Student: The target is a DUF3024 domain-containing protein from Gammaproteobacteria: MSQYTFPVTPQLNAISEFLSEAHARIQQNFTTINPVVGINQQMRASGIPADVITIDCLTSNRRILIILHDSTPDVARYQFGKRDRDPEKAYREIALNALTADQLYQWMGEYFSE

The starting design is a 76-residue minibinder: SKEERRARIRAMMFAMFVILLALLRGRGDLEAAEKIYKAFAKIAEENGAGDSPFFRELRKEFEEAVEEIKRKRAKQ

In silico complex, binder last:
Amino acid sequence: MSQYTFPVTPQLNAISEFLSEAHARIQQNFTTINPVVGINQQMRASGIPADVITIDCLTSNRRILIILHDSTPDVARYQFGKRDRDPEKAYREIALNALTADQLYQWMGEYFSE
Amino acid sequence: SKEERRARIRAMMFAMFVILLALLRGRGDLEAAEKIYKAFAKIAEENGAGDSPFFRELRKEFEEAVEEIKRKRAKQ
Repeated sequence: MSQYTFPVTPQLNAISEFLSEAHARIQQNFTTINPVVGINQQMRASGIPADVITIDCLTSNRRILIILHDSTPDVARYQFGKRDRDPEKAYREIALNALTADQLYQWMGEYFSE
Repeated sequence: SKEERRARIRAMMFAMFVILLALLRGRGDLEAAEKIYKAFAKIAEENGAGDSPFFRELRKEFEEAVEEIKRKRAKQ
């Protein structure tokens, strides 16, 4: 499960590094938030050049979902939702270069603390 | 567990929906979009989600986007 089935894209690598930093900062500053990060490359097996990142707070069932598509490498698509129910259809876009460790830290701290 | 599997399937189906709509509305490539939609529908059926309210709504969104693209092309 710790192995990637497909090559890691530059955008996936960058976000993964930022997530590691943000996750460590969350653990330092919050006692009840221990987010679980998942990376899913299964769509690539179906010929869809995209990766999915999930950031889950298991105590609240809150989820930050991030979608990276190879044809739009400058954009990440995301949703703040719940992992125990069907997703809302709405999603938002953010420039990939704005999705820094600071931004991910703020997302996790704010959304998982509610 | 069953709940963890369901959560992973929900995330994947949503991601495929987002990509499908972006492809349809960005490029308007009906042939590529139909191919991806068929793969999406197959995965939903194999995981017991083919009749879910979420999947029915996604199918409706796909069909509406296709009709809008066809209307735009007919006006050119």

Where do they meet?

Tutor: The binder's first helix lies across the target's Met43, Ile48, Leu65 and Ile67, a hydrophobic patch. Helix 2 also reaches Ile48, while helices 1 and 3 meet a highly charged target loop running from Arg83 to Tyr91. All the structures and outcomes here are computed predictions, untested by experiment.

Student: What does L58V do in helix 3?

Tutor: It is predicted to stabilize the complex, so this variant becomes the reference, the best design so far, on which the next swap is made and judged. Neither leucine nor valine keeps a contact with the target, and binder Arg10 loses touch with target Pro87, so the contacts don't explain the gain.

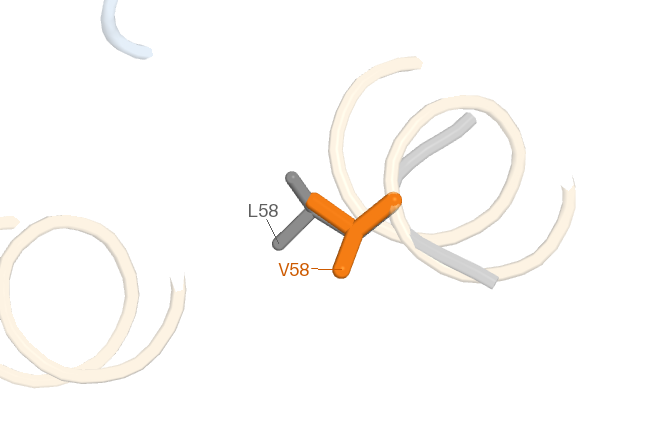
L58V is shown with the old side chain gray and the new one orange; target residues, blue in close-ups, are too distant to appear. In every panel, a dashed line is a polar contact in that particular model; the discussion ignores those that don't recur across predictions.

Student: And A7R, in helix 1?

Tutor: Computed binding is about the same, and the reference stays. Arginine keeps the backbone hydrogen bond to target Arg63 but brings its positive charge near target Arg83, whose backbone loses a hydrogen bond from binder Arg10.

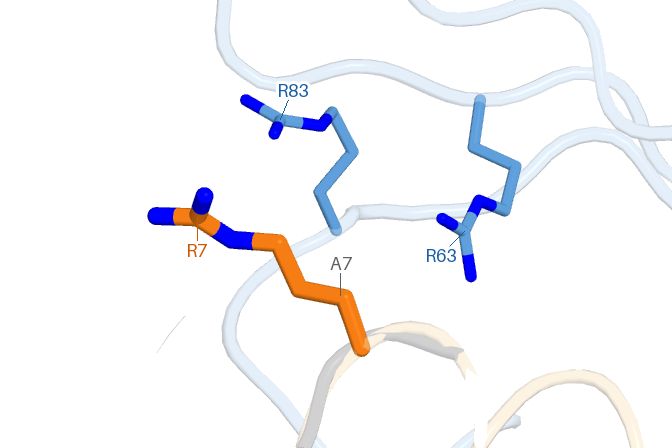
A7R is shown with target Arg63 and Arg83.

Student: What about I36W, in helix 2?

Tutor: The modelled interaction gets weaker, so isoleucine stays. It touches only target Ile48, whereas tryptophan also reaches Pro49 and His69. The bulky ring may fit poorly despite touching more.

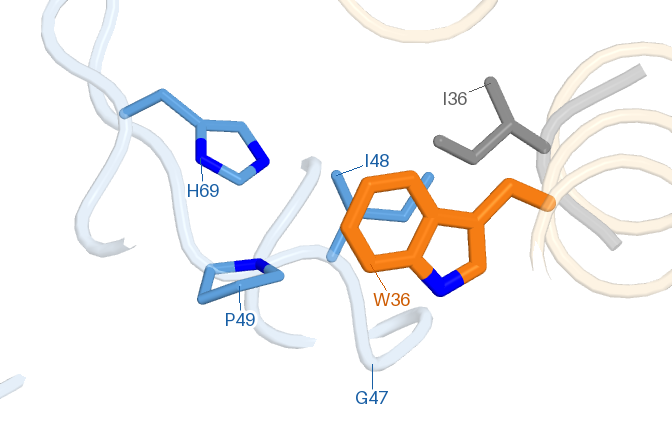
I36W is shown with target Ile48, Pro49 and His69.

Student: How do M12H and M16F fare together in helix 1?

Tutor: Computed binding goes down sharply, and both are dropped. His12 hydrogen-bonds to target Asn40 and Gln42, which methionine only grazes, and Phe16 adds target Ile48 to the existing Met43 contact. Burying a polar group or fitting rigid rings may be costly, but neither swap can be blamed alone.

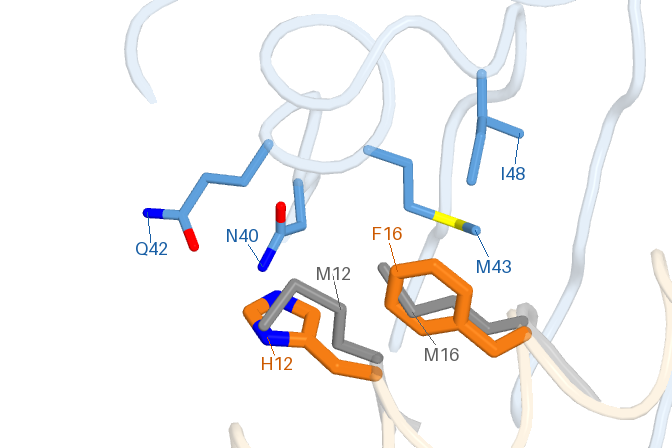
M12H and M16F appear with target Asn40, Gln42, Met43 and Ile48.

Student: What happens with F54H, in helix 3?

Tutor: It is predicted to destabilize the complex greatly and is discarded. Phenylalanine rests against target Asp86 and Pro87, while histidine keeps only Asp86. A nonpolar ring probably suits the proline's hydrocarbon surface better.

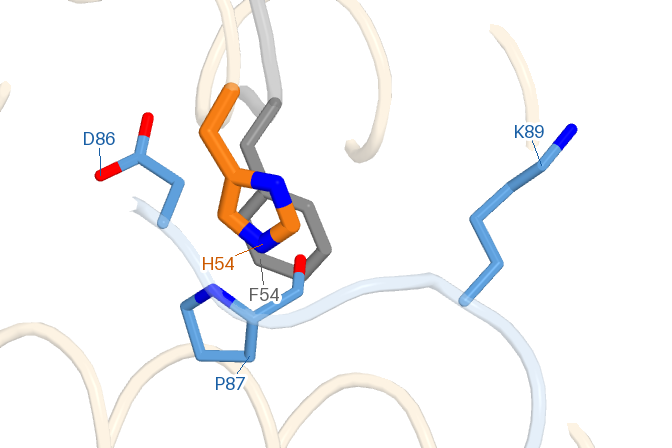
F54H is shown with target Asp86, Pro87 and Lys89.

Student: And A7S with F17Y, both in helix 1?

Tutor: The modelled interaction gets stronger, making this the reference. Ser7 keeps the backbone hydrogen bond to target Arg63, and its small hydroxyl adds bonds to Arg63 and the backbone of target Arg83. Tyr17 lies against target Lys89 as phenylalanine does. The new bonds are a plausible cause, though the swaps aren't separated.

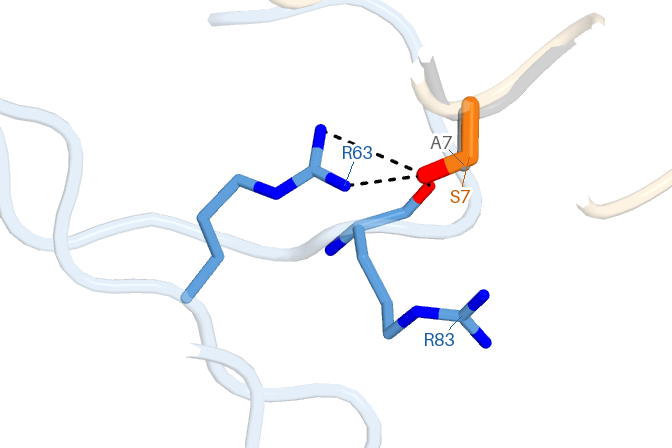
A7S is shown with target Arg63 and Arg83.

Student: What does R10S do, a turn along from Ser7?

Tutor: Computed binding falls steeply, so arginine stays. Arg10 forms a salt bridge with target Asp86, hydrogen-bonds to the Arg83 backbone and lies along Arg85. Serine, short and uncharged, hardly reaches that loop, which likely explains the loss.

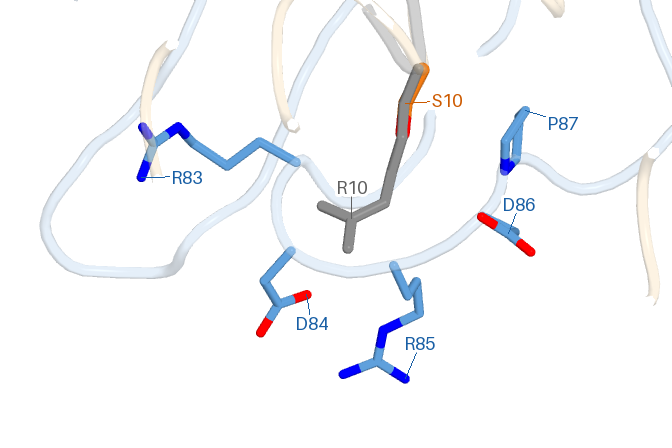
R10S appears beside the target loop from Arg83 to Pro87.

Student: How about A11L and M12Y, just beyond it?

Tutor: The modelled interaction gets much weaker, and neither is kept. Leu11 presses on target Val52, Thr54 and Leu65, which alanine only brushes, while Tyr12 keeps target Gln42 but loses Met43. Binder Ser7 also loses its backbone-mediated bonds to target Arg63 and Arg83, suggesting that bulk at one or both positions displaces the helix.

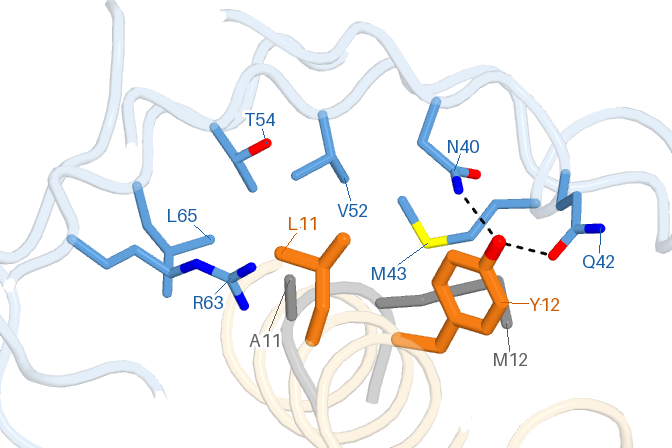
A11L and M12Y appear with target Gln42, Met43, Val52, Thr54 and Leu65.

Student: What about L21N in helix 1 with I36V in helix 2?

Tutor: Computed binding goes up, and both swaps enter the reference. Leu21 has no lasting target contact, whereas Asn21 touches target Tyr91 and hydrogen-bonds to it. Val36 retains the contact with target Ile48 using a smaller side chain. Either swap, or both, could be responsible.

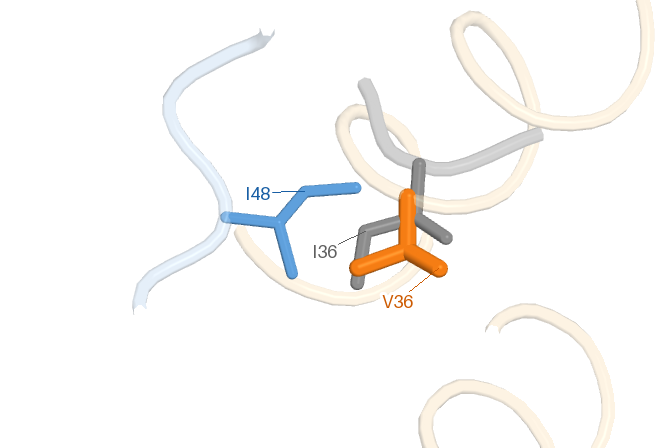
I36V is shown with target Ile48.

Student: And A15Q in helix 1 with F54L in helix 3?

Tutor: The pair is predicted to destabilize the complex severely and is dropped. In the reference, Ala15 nestles among target Met43, Val52 and Ile67, and Phe54 meets target Pro87 and Lys89. The variant can't be placed reliably on the target, so its contacts are unknown. Glutamine may be too large and polar for that hollow, but losing the ring could matter too.

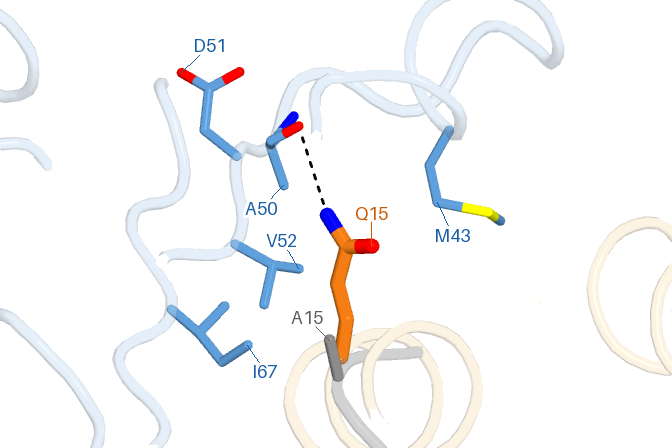
A15Q is shown with target Met43, Val52 and Ile67.

Student: What does R10A do?

Tutor: The modelled interaction weakens, and Arg10 stays. Alanine only skims target Pro87, giving up the Asp86 salt bridge and Arg85 contact. As with serine, the missing reach and charge are the likely cause.

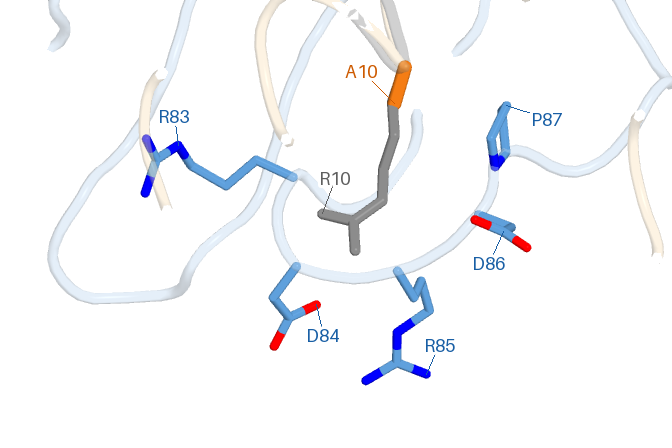
R10A appears beside the target loop from Arg83 to Pro87.

Student: How does I19V fare in helix 1?

Tutor: Computed binding holds level, leaving the reference as it is. Valine keeps target Met43 and His69 but loses Ile48 and Ile67, so the position seems to tolerate a slightly shorter hydrophobic side chain.

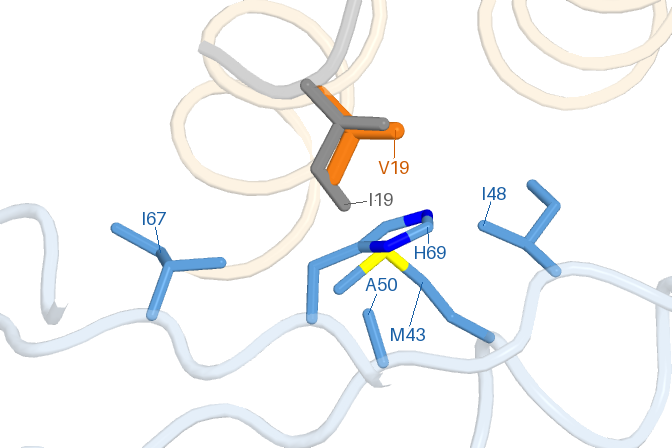
I19V is shown with target Met43, Ile48, Ile67 and His69.

Student: And F14M, in the same helix?

Tutor: This swap is predicted to stabilize the complex and joins the reference. Methionine keeps target Leu65, Gln79, Pro87 and Lys89 while losing Ile67, and binder Ala11 gains contact with target Arg63. A flexible chain may fit between the target's strands and loop more comfortably than a ring.

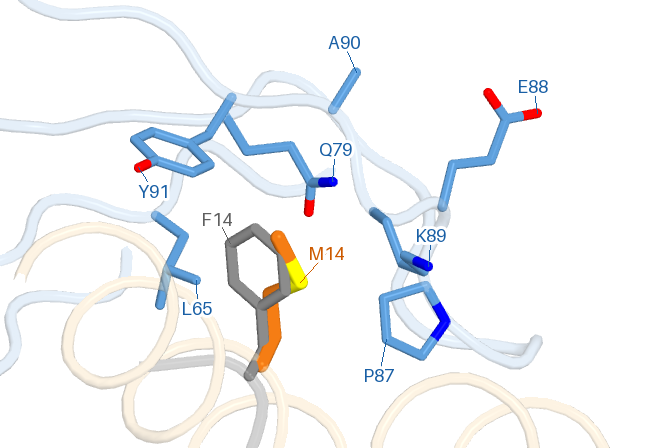
F14M is shown with target Leu65, Gln79, Pro87 and Lys89.

Student: What if I19V comes with M12F?

Tutor: The modelled interaction hardly changes, and neither is adopted. Phe12 adds target Gln42 to methionine's contacts with Asn40 and Met43, while Val19 again loses target Ile67. A ring at position 12 therefore seems tolerable, at least in this pairing.

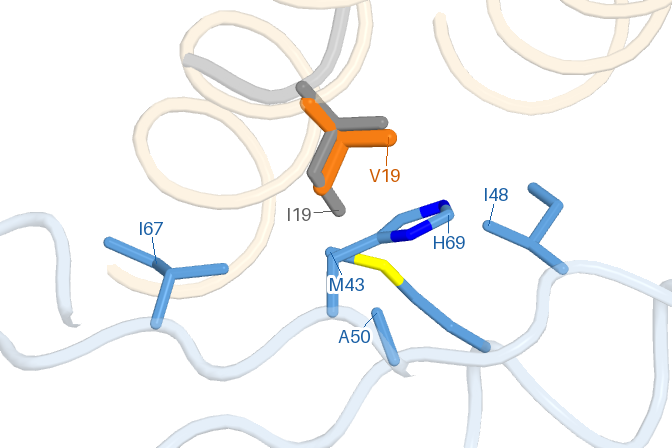
I19V appears with target Met43, Ile67 and His69.

Student: What about A39L, in helix 2?

Tutor: Predicted stability is much the same, so alanine stays. Leucine turns a glancing touch on target Ile48 into a fuller contact, without evident benefit.

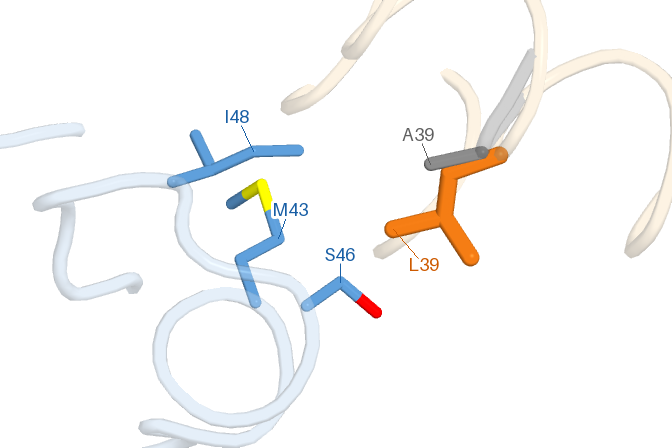
A39L is shown with target Met43, Ser46 and Ile48.

Student: And K35R in helix 2, with A49L in the following loop?

Tutor: Computed binding is essentially unchanged, and the reference stands. Arg35 loses lysine's contact with target Ile48, which suggests that contact is dispensable. Neither residue at position 49 engages the target consistently.

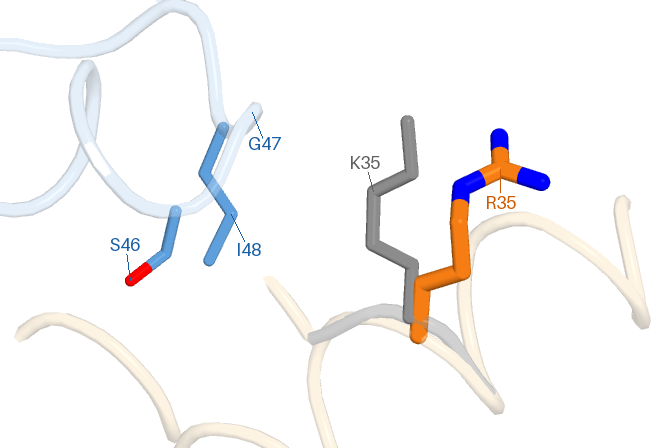
K35R is shown with target Ser46, Gly47 and Ile48.

Student: How do A22T and R25E fare, near the end of helix 1?

Tutor: They leave the modelled interaction about as strong and aren't kept. Thr22 adds a hydrogen bond to target Arg77, which alanine already touches. Glu25 puts a negative charge near target Glu93, whereas arginine has no stable partner. The effects might cancel, or both might be small.

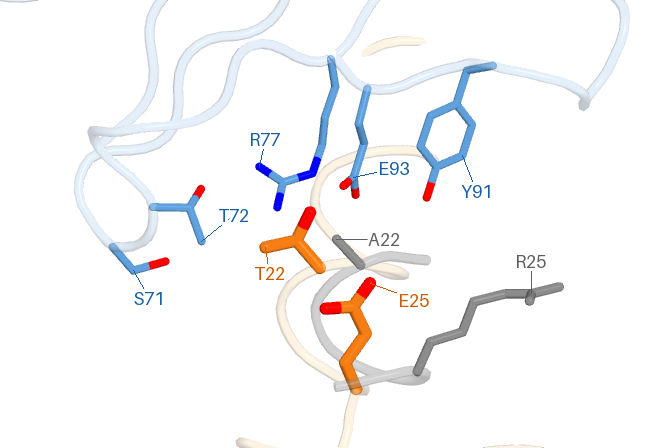
A22T and R25E appear with target Arg77, Tyr91 and Glu93.

Student: What does A32M do in helix 2?

Tutor: Computed binding stays about level, so alanine remains. It has no regular target contact, and the longer methionine only brushes target Gly47 and Pro49, probably too lightly to matter.

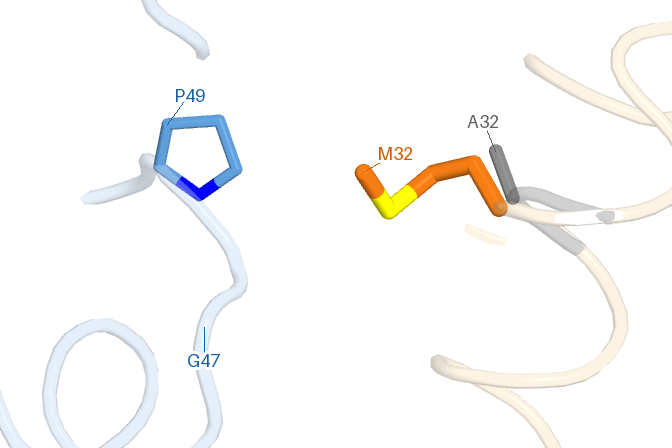
A32M is shown with target Gly47 and Pro49.

Student: Which design comes out best overall?

Tutor: The reference carrying A7S, F14M, F17Y, L21N, I36V and L58V. Its predicted binding is far stronger than the starting design's, and its interface is modelled with confidence.

Its sequence is: SKEERRSRIRAMMMAMYVILNALLRGRGDLEAAEKVYKAFAKIAEENGAGDSPFFREVRKEFEEAVEEIKRKRAKQ

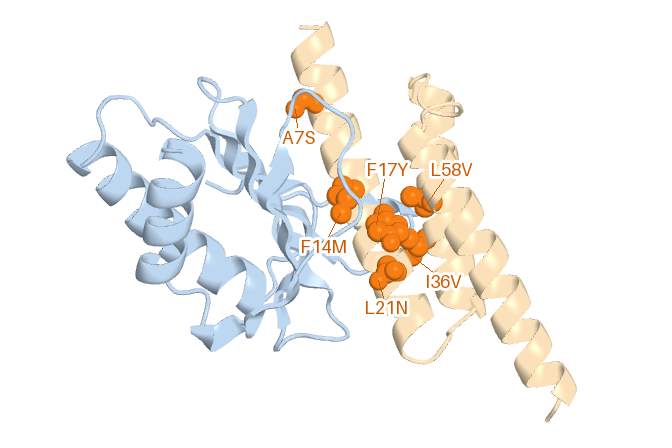
The final complex is shown with the target pale blue, the binder pale orange and the side chains that differ from the start as orange spheres.

Student: So what does this target want from a binder?

Tutor: The predictions favor a first helix with a compact hydrophobic face and polar anchors on either side. In the middle, flexible Met14 lies between target Leu65 and Pro87, small Ala15 sits on target Val52, and Val18 and Ile19 cover target Ile67. On one side, position 10 appears to need a long, positive side chain for target Asp86, and Ser7 hydrogen-bonds to target Arg63 and Arg83. On the other, Asn21 bonds to target Tyr91, although both it and Ser7 come from paired swaps. The other helices supply a modest aliphatic residue at 36 for target Ile48, phenylalanine at 54 for target Pro87, and Glu61 for a salt bridge with target Lys89.

The predictions argue against shortening Arg10, placing histidine at 54 or placing tryptophan at 36. With less certainty, because the swaps are paired, they also disfavor larger residues at 11 and 15, and His12 together with Phe16. Extra contact at the edge, from positions 32 or 39, brings no clear computed gain, so fit seems to matter more than how much of the target a side chain touches.